# Designing a minibinder for a Bacillus YolD-like family protein

Target, a YolD-like family protein from Bacillus (possibly one domain of it): MLRDRGTIKWTAMMLPEHVARLKHDLAETKKTDKPIIDQQQTEEFESTIAYAMSVNKSLTFSVYNSGNINQLKGFTQYINYEKKMLHIKDLSHETHFIILDDIVGVSYD

Starting binder: QHHNPQEYNLKKLLNVLLSMLRYLVKKYKKKAKKLFKKFKIAIEKALKQGKPEEAIRIQFEYRRKVRQ

Here is the predicted structure of the unmutated complex.
Amino acid sequence: MLRDRGTIKWTAMMLPEHVARLKHDLAETKKTDKPIIDQQQTEEFESTIAYAMSVNKSLTFSVYNSGNINQLKGFTQYINYEKKMLHIKDLSHETHFIILDDIVGVSYD
Amino acid sequence: QHHNPQEYNLKKLLNVLLSMLRYLVKKYKKKAKKLFKKFKIAIEKALKQGKPEEAIRIQFEYRRKVRQ
Repeated sequence: MLRDRGTIKWTAMMLPEHVARLKHDLAETKKTDKPIIDQQQTEEFESTIAYAMSVNKSLTFSVYNSGNINQLKGFTQYINYEKKMLHIKDLSHETHFIILDDIVGVSYD
Repeated sequence: QHHNPQEYNLKKLLNVLLSMLRYLVKKYKKKAKKLFKKFKIAIEKALKQGKPEEAIRIQFEYRRKVRQ
């Protein structure tokens, strides 16, 4: 007869230092392994990026970082092929430097 | 003489694709150098015909051949 006894209640009543530990534990449970991107899919991403860059069209990038996949929408401004790095300007005109190998998805909006 | 934004973007695409080819010559040297002129001409031809998707495919064909 033992029940899940208030995971929500524990969260609401915890001390600040316990809240920080819980937030870290929750972030760890949300982490994913980096998706496996084969060579064909990598080439499709690069193809899409090169084309969109040349026609000045924004893309939505799915970027893997330390167990999380985050979305970045922006315009590719430059491709550094020696460093395998993109310069992406977002809609707020902030520049992001993204390693090609960290890109796990590319789409038009 | 009409300067059209679409033509400008195709020149930008040409520059990006050729810089990728030059990078591959630097990385893979002899085999990439051997094939460079043929694929450069093919990419230029595809872009002059307004076929950017074909030009991109030609670049990936070059990449596959150079790595084999």

All structures and binding changes described here are computed predictions, not experimental observations.

## Round 1

Problem: Binder Arg67, in helix 3, forms a salt bridge with target Glu43. What does Arg67Leu do?

Solution: The variant scores below the starting design, which remains the running best. It cannot be placed reliably on the target, perhaps because leucine has no charge to pair with the glutamate.

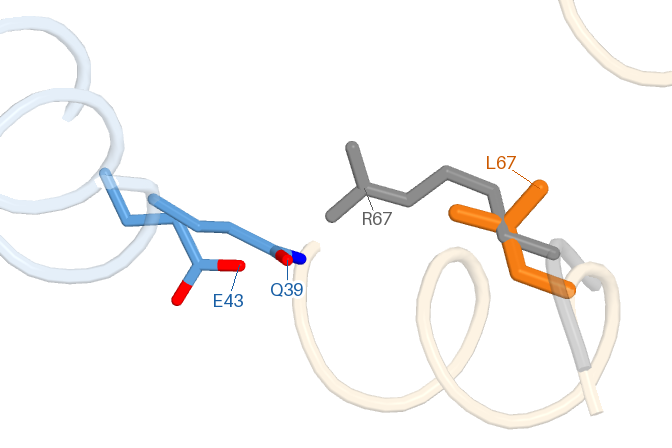
Arg67Leu near target Gln39 and Glu43, with the old side chain gray, the new one orange and target residues blue. The close-ups each come from a single predicted structure, whose polar contacts are dashed; some don't hold up in repeat predictions, and the text doesn't count them.

## Round 2

Problem: Binder Glu53, in helix 3, makes no consistent target contact. How does Glu53Lys fare?

Solution: The modelled interface improves greatly, and the edit is kept. The lysine rests against target Tyr51, while binder Phe60 loses contact with target Glu46. Lysine's long chain may cover the ring, and its charge probably suits this acidic site.

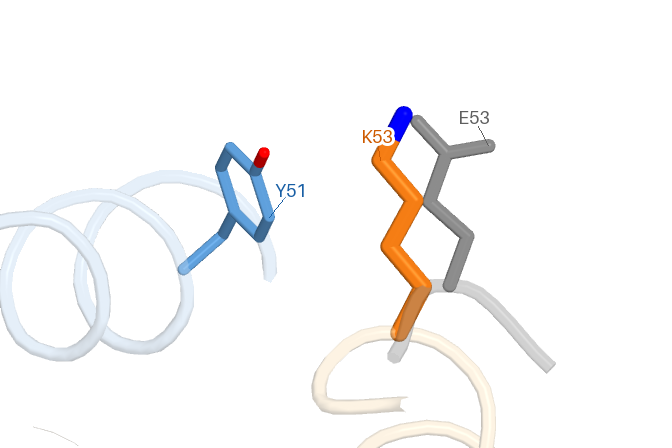
Glu53Lys beside target Tyr51.

## Round 3

Problem: Binder Val16, in helix 1, nestles against target Met53, Ile79 and Tyr81. What follows from Val16Lys?

Solution: It scores far below the running best, so valine stays. No dependable binding arrangement emerges. A long, charged side chain probably fits poorly among these largely nonpolar neighbours.

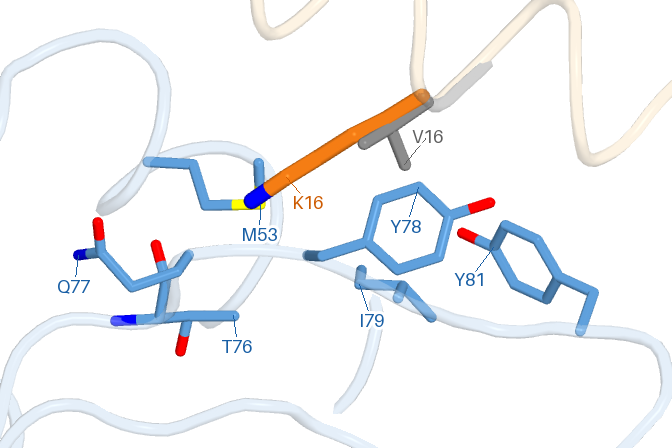
Val16Lys overlaid on the earlier pose, near target Met53, Tyr78, Ile79 and Tyr81.

## Round 4

Problem: Binder Arg63, in helix 3, forms a salt bridge with target Glu46. How does Arg63Lys compare?

Solution: The modelled interface deteriorates, and arginine is retained. Lysine only grazes target Glu46. Since the charge is unchanged, arginine's reach and broad hydrogen-bonding tip probably matter.

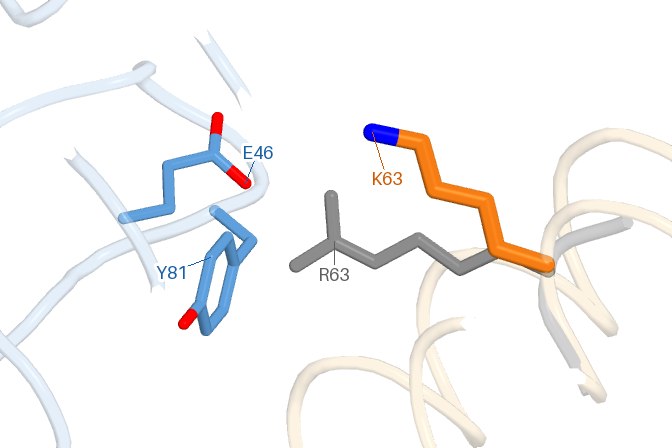
Arg63Lys near target Glu46 and Tyr81.

## Round 5

Problem: Binder Phe60, in helix 3, lies against target Glu43 and Ser47. What happens with Phe60His?

Solution: The variant scores far below the running best and is dropped. Histidine makes only faint contact with those residues, although binder Arg67 gains a salt bridge to target Glu43. The smaller, more polar ring seems to cover the target helix less well.

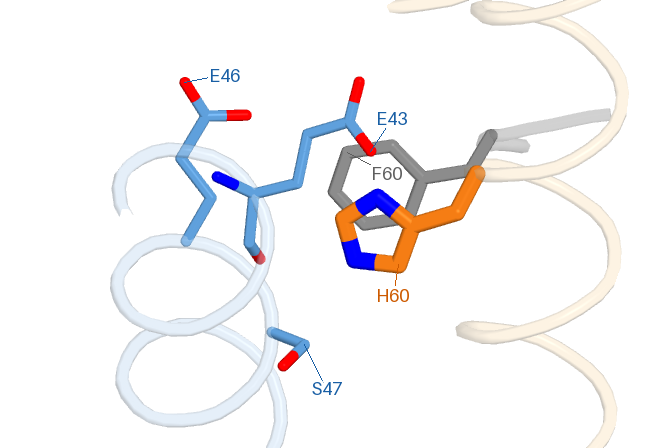
Phe60His beside target Glu43, Glu46 and Ser47.

## Round 6

Problem: Binder Pro5, early in helix 1, has no lasting target contact. What is the effect of Pro5Glu?

Solution: It scores above the running best and is carried forward. The glutamate brushes target Asn56, and binder Val16 gains contact with target Tyr78. A polar partner for the asparagine may help, as may a more flexible start to the helix.

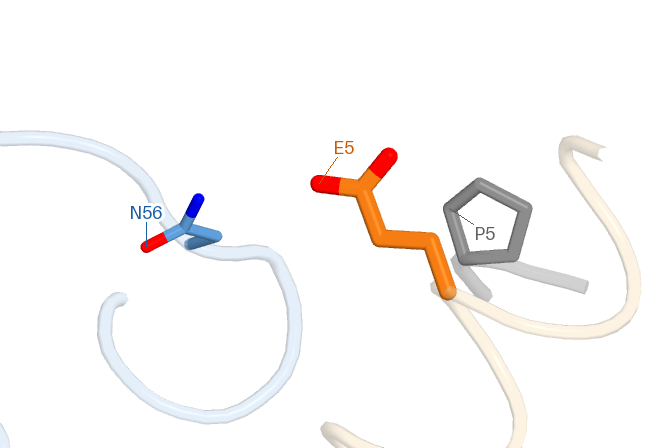
Pro5Glu near target Asn56.

## Round 7

Problem: Binder Val16 now touches target Met53, Tyr78, Ile79 and Tyr81. How does Val16Arg fare?

Solution: The modelled interface deteriorates sharply, and valine remains. The binder's placement becomes uncertain, as with lysine, again suggesting that this spot cannot accommodate a long, positive side chain.

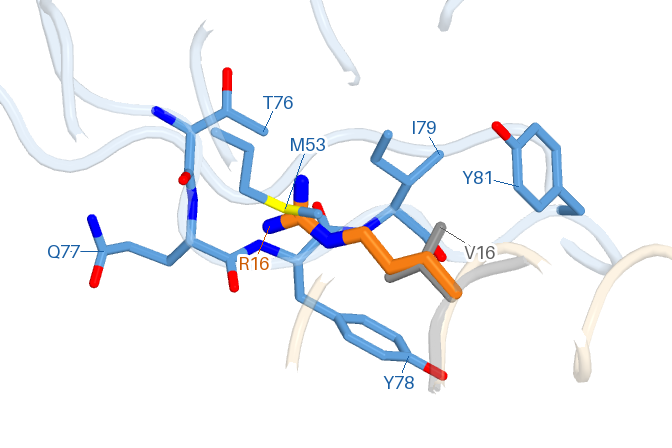
Val16Arg overlaid on the earlier pose, near target Met53, Tyr78, Ile79 and Tyr81.

## Round 8

Problem: Arg63Tyr puts an aromatic ring where the binder's arginine pairs with target Glu46. What results?

Solution: The design scores far below the running best and is set aside. Its position on the target is unresolved. Neutral tyrosine cannot form the salt bridge, which plausibly helps anchor helix 3.

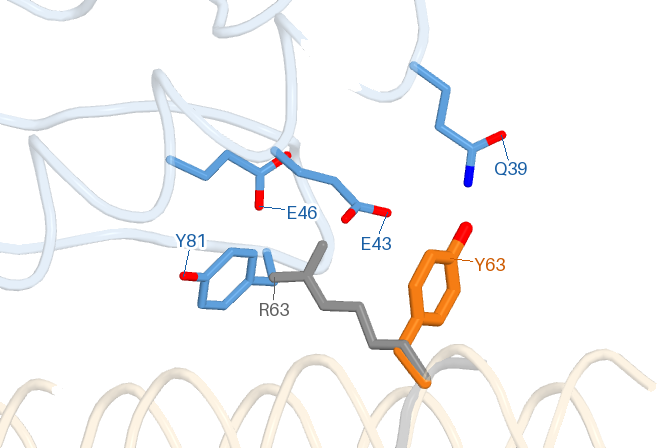
Arg63Tyr overlaid on the earlier pose, near target Gln39, Glu43, Glu46 and Tyr81.

## Round 9

Problem: Binder Leu10, in helix 1, just skims target Ser54. What does Leu10Ala do?

Solution: The modelled interface deteriorates greatly, so leucine stays. Alanine has no stable target contact, and the binder shifts. Its Asn9, Leu13 and Val16 lose target Ser54, Met53 and Tyr78, respectively, while its Tyr23 gains target Tyr81. Leucine may act indirectly by holding helix 1 in position.

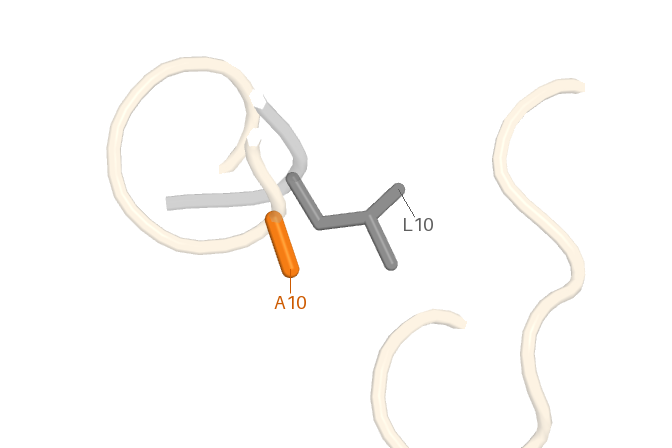
Leu10Ala with the old binder overlaid on the new pose and no target residue close enough to draw.

## Round 10

Problem: Binder Val16 contacts target Met53, Tyr78, Ile79 and Tyr81. Binder Phe39, in helix 2, has no regular target partner, and binder Gln59, in helix 3, grazes target Tyr81. How do Val16Asn, Phe39Tyr and Gln59Ala fare together?

Solution: The combination scores above the running best, and all three are kept. The asparagine still touches target Met53, Tyr78 and Ile79 and adds a hydrogen bond to the Ile79 backbone. Neither other new residue engages the target steadily. Binder Lys26 loses its salt bridge to target Glu82, and binder Phe60 leaves target Glu43. A compact amide may suit the target strand's backbone, but no edit can be credited alone.

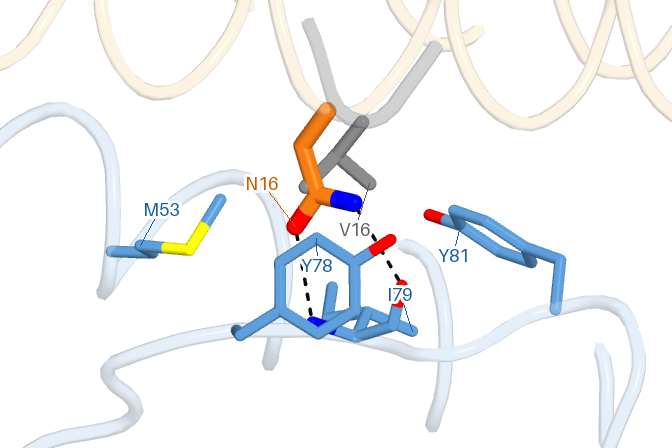
Val16Asn among target Met53, Tyr78, Ile79 and Tyr81.

## Round 11

Problem: In binder helix 3, Lys53 touches target Tyr51, Ile56 sits against target Ser47, Ala50 and Tyr51, and Arg64 brushes target Glu43. What comes of combining Lys53Val, Ile56Asn and Arg64Lys?

Solution: The modelled interface deteriorates sharply, and none is kept. Valine still meets target Tyr51, but the new asparagine only skims isoleucine's former partners, and the new lysine finds no steady partner. Binder Asn16 loses its packing with target Ile79, though helix 1 gains contacts elsewhere. Losing isoleucine's nonpolar bulk is a plausible cause, untested on its own.

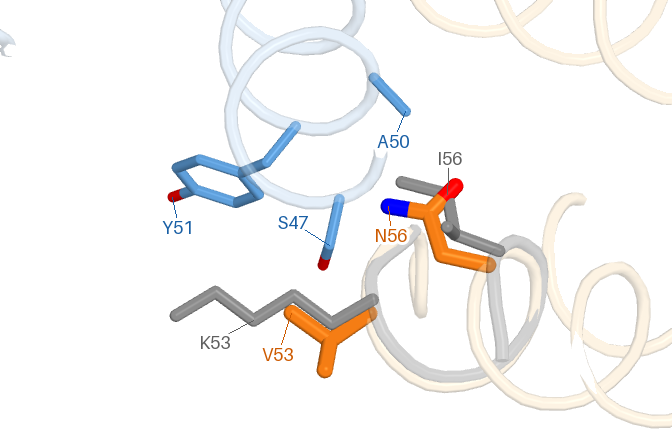
Ile56Asn and Lys53Val near target Ser47, Ala50 and Tyr51.

## Round 12

Problem: Binder Asn16 touches target Met53, Tyr78 and Ile79, hydrogen-bonding to the last one's backbone. Binder Ser19, also in helix 1, grazes target Tyr78, and binder Ile56 covers target Ser47, Ala50 and Tyr51. What do Asn16Thr, Ser19Ile and Ile56Asn do together?

Solution: They score far below the running best and are discarded. The binder moves: threonine hydrogen-bonds to target Tyr81, the new isoleucine meets target Ala50, and the new asparagine touches target Tyr78 and bonds to the backbone of target Gln77. Binder Leu13 loses target Ala50. Changing both helices probably disrupts the earlier fit, though the edits' effects cannot be separated.

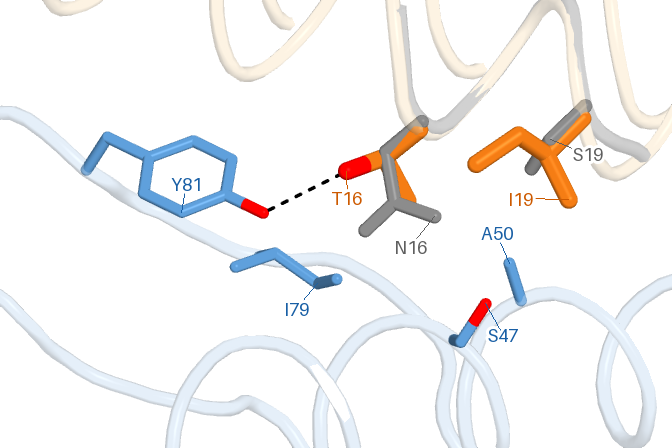
Asn16Thr and Ser19Ile near target Ser47, Ala50, Ile79 and Tyr81, with the old binder overlaid on the new pose.

## Round 13

Problem: Binder Arg64 makes marginal contact with target Glu43. How does Arg64Tyr compare?

Solution: It scores about level with the running best, which stays in place. Tyrosine makes no persistent target contact, suggesting that this position contributes little.

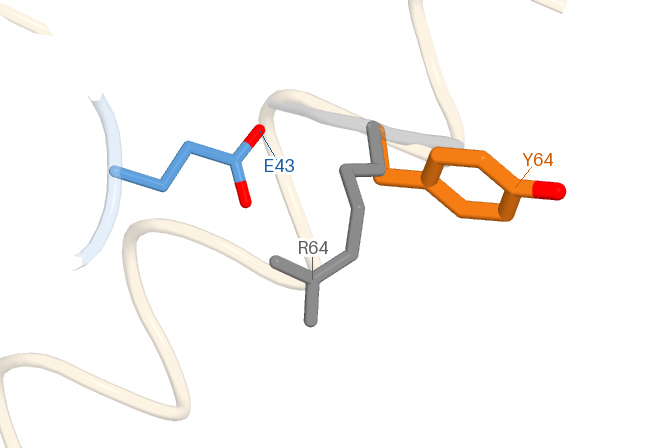
Arg64Tyr near target Glu43.

## Round 14

Problem: Binder Asn9, in helix 1, rests on target Ser54. What happens with Asn9Ile?

Solution: The modelled interface deteriorates, so asparagine stays. Isoleucine touches target Ser54 and Asn56, but binder Lys12 loses target Met53. A branched, nonpolar side chain may suit these polar neighbours poorly.

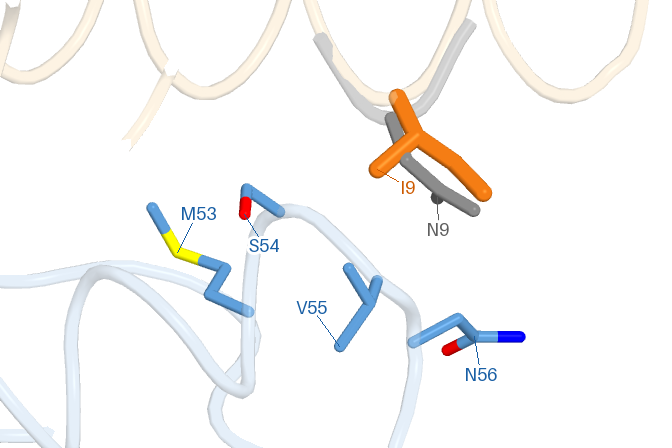
Asn9Ile beside target Met53, Ser54, Val55 and Asn56.

## Round 15

Problem: The binder's Asn9 touches target Ser54, its Lys53 target Tyr51, and its Ile56 target Ser47, Ala50 and Tyr51. What is the joint effect of Asn9Arg, Lys53Ser and Ile56Leu?

Solution: The variant scores far below the running best and is dropped. Arginine adds a hydrogen bond to target Asn56, but serine scarcely reaches target Tyr51 and leucine misses target Ser47. Binder Lys12 loses target Met53 and Gln77, and binder Leu13 loses target Ala50. Poorer packing along both helices may outweigh the new bond, with no single edit clearly responsible.

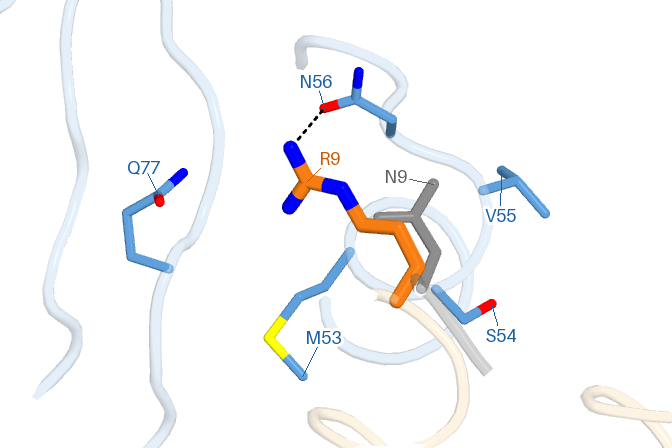
Asn9Arg near target Met53, Ser54, Asn56 and Gln77.

## Round 16

Problem: Binder Lys65, in helix 3, has no consistent target partner. What does Lys65Leu do?

Solution: The modelled interface is essentially unchanged, and the edit is not adopted. Leucine finds no partner either, so the position probably lies outside the interface.

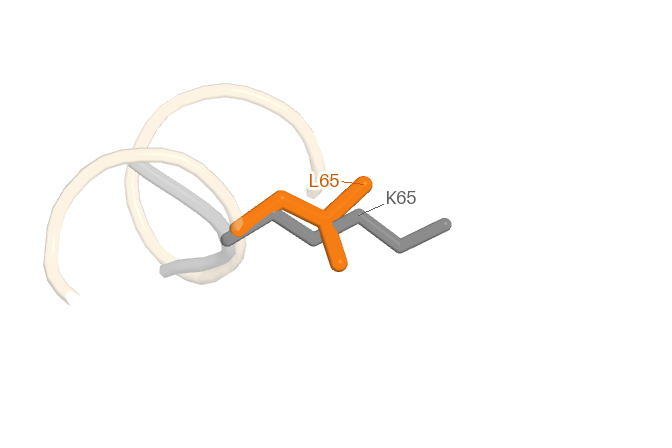
Lys65Leu, with no target residue near enough to draw.

## Round 17

Problem: Binder Ala32, in helix 2, and Lys51, in a loop, lack stable target contacts. Binder Arg63 now forms salt bridges with target Glu43 and Glu46. How do Ala32Gly, Lys51Asp and Arg63Lys fare?

Solution: Together they score far below the running best, and none is retained. The new lysine pairs only with target Glu46. Binder Asn16 loses target Tyr78 and Ile79, including the backbone bond, and hydrogen-bonds to target Tyr81 instead. Round 4 suggests that Arg63Lys contributes, while glycine may loosen helix 2 and aspartate adds negative charge against an acidic site.

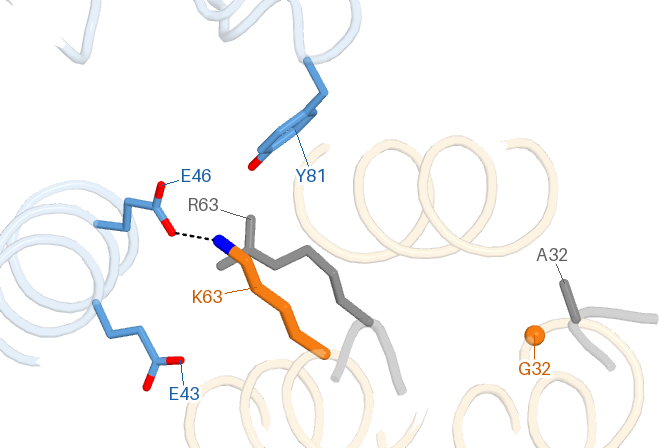
Arg63Lys and Ala32Gly, with target Glu43, Glu46 and Tyr81.

## Round 18

Problem: Binder Tyr23, in helix 1, lies against target Glu82. What follows from Tyr23Arg?

Solution: The modelled interface deteriorates greatly, and tyrosine stays. Arginine still touches target Glu82 without forming a salt bridge, and binder Arg64 gains contact with target Glu43. These contacts do not explain the drop.

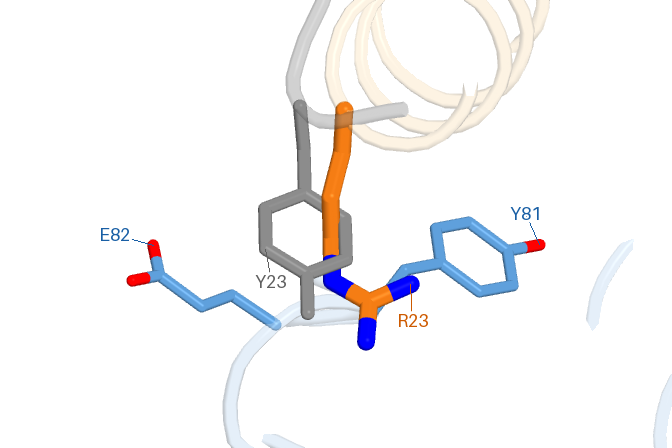
Tyr23Arg beside target Tyr81 and Glu82.

## The overall best design

The design from round 10 scores far above the start and carries Pro5Glu, Val16Asn, Phe39Tyr, Glu53Lys and Gln59Ala. Its interface is predicted with confidence.

Final binder: QHHNEQEYNLKKLLNNLLSMLRYLVKKYKKKAKKLFKKYKIAIEKALKQGKPKEAIRIAFEYRRKVRQ

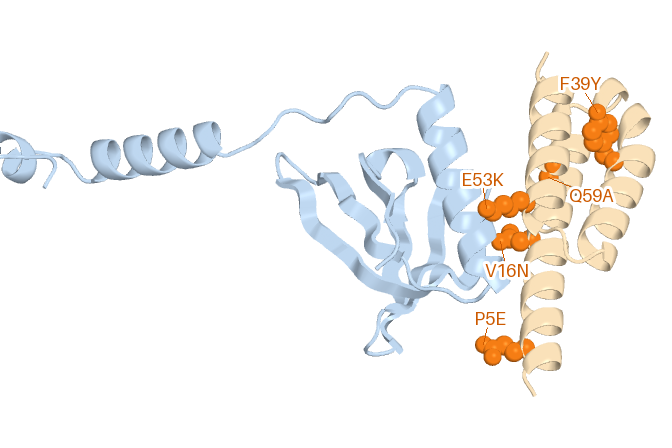
The final complex, with the target pale blue, the binder pale orange and side chains that differ from the start as orange spheres.

## What this target wants from a binder

On binder helix 3, the predictions favor nonpolar packing flanked by positive charge. The binder's Pro52 and Lys53 meet target Tyr51, its Ile56 covers target Ser47, Ala50 and Tyr51, and its Phe60 lies against target Glu46, Ser47 and Tyr81. At binder position 63, arginine pairs with target Glu43 and Glu46 and is preferred to lysine or tyrosine.

On binder helix 1, they favor a compact, neutral residue at 16, where asparagine can reach the backbone of target Ile79. Polar residues suit the start of this helix: in the final model, binder Glu5 hydrogen-bonds to target Asn56 and binder Asn9 touches target Ser54. The binder's Lys12, Leu13, Met20 and aromatic Tyr23 complete the packing, probably supported by its Leu10.

The predictions argue against long, positive side chains at binder position 16, isoleucine at 9, alanine at 10, arginine at 23, glutamate at 53 and histidine at 60. Replacing binder Ile56 also looks risky, though that evidence comes only from combined edits.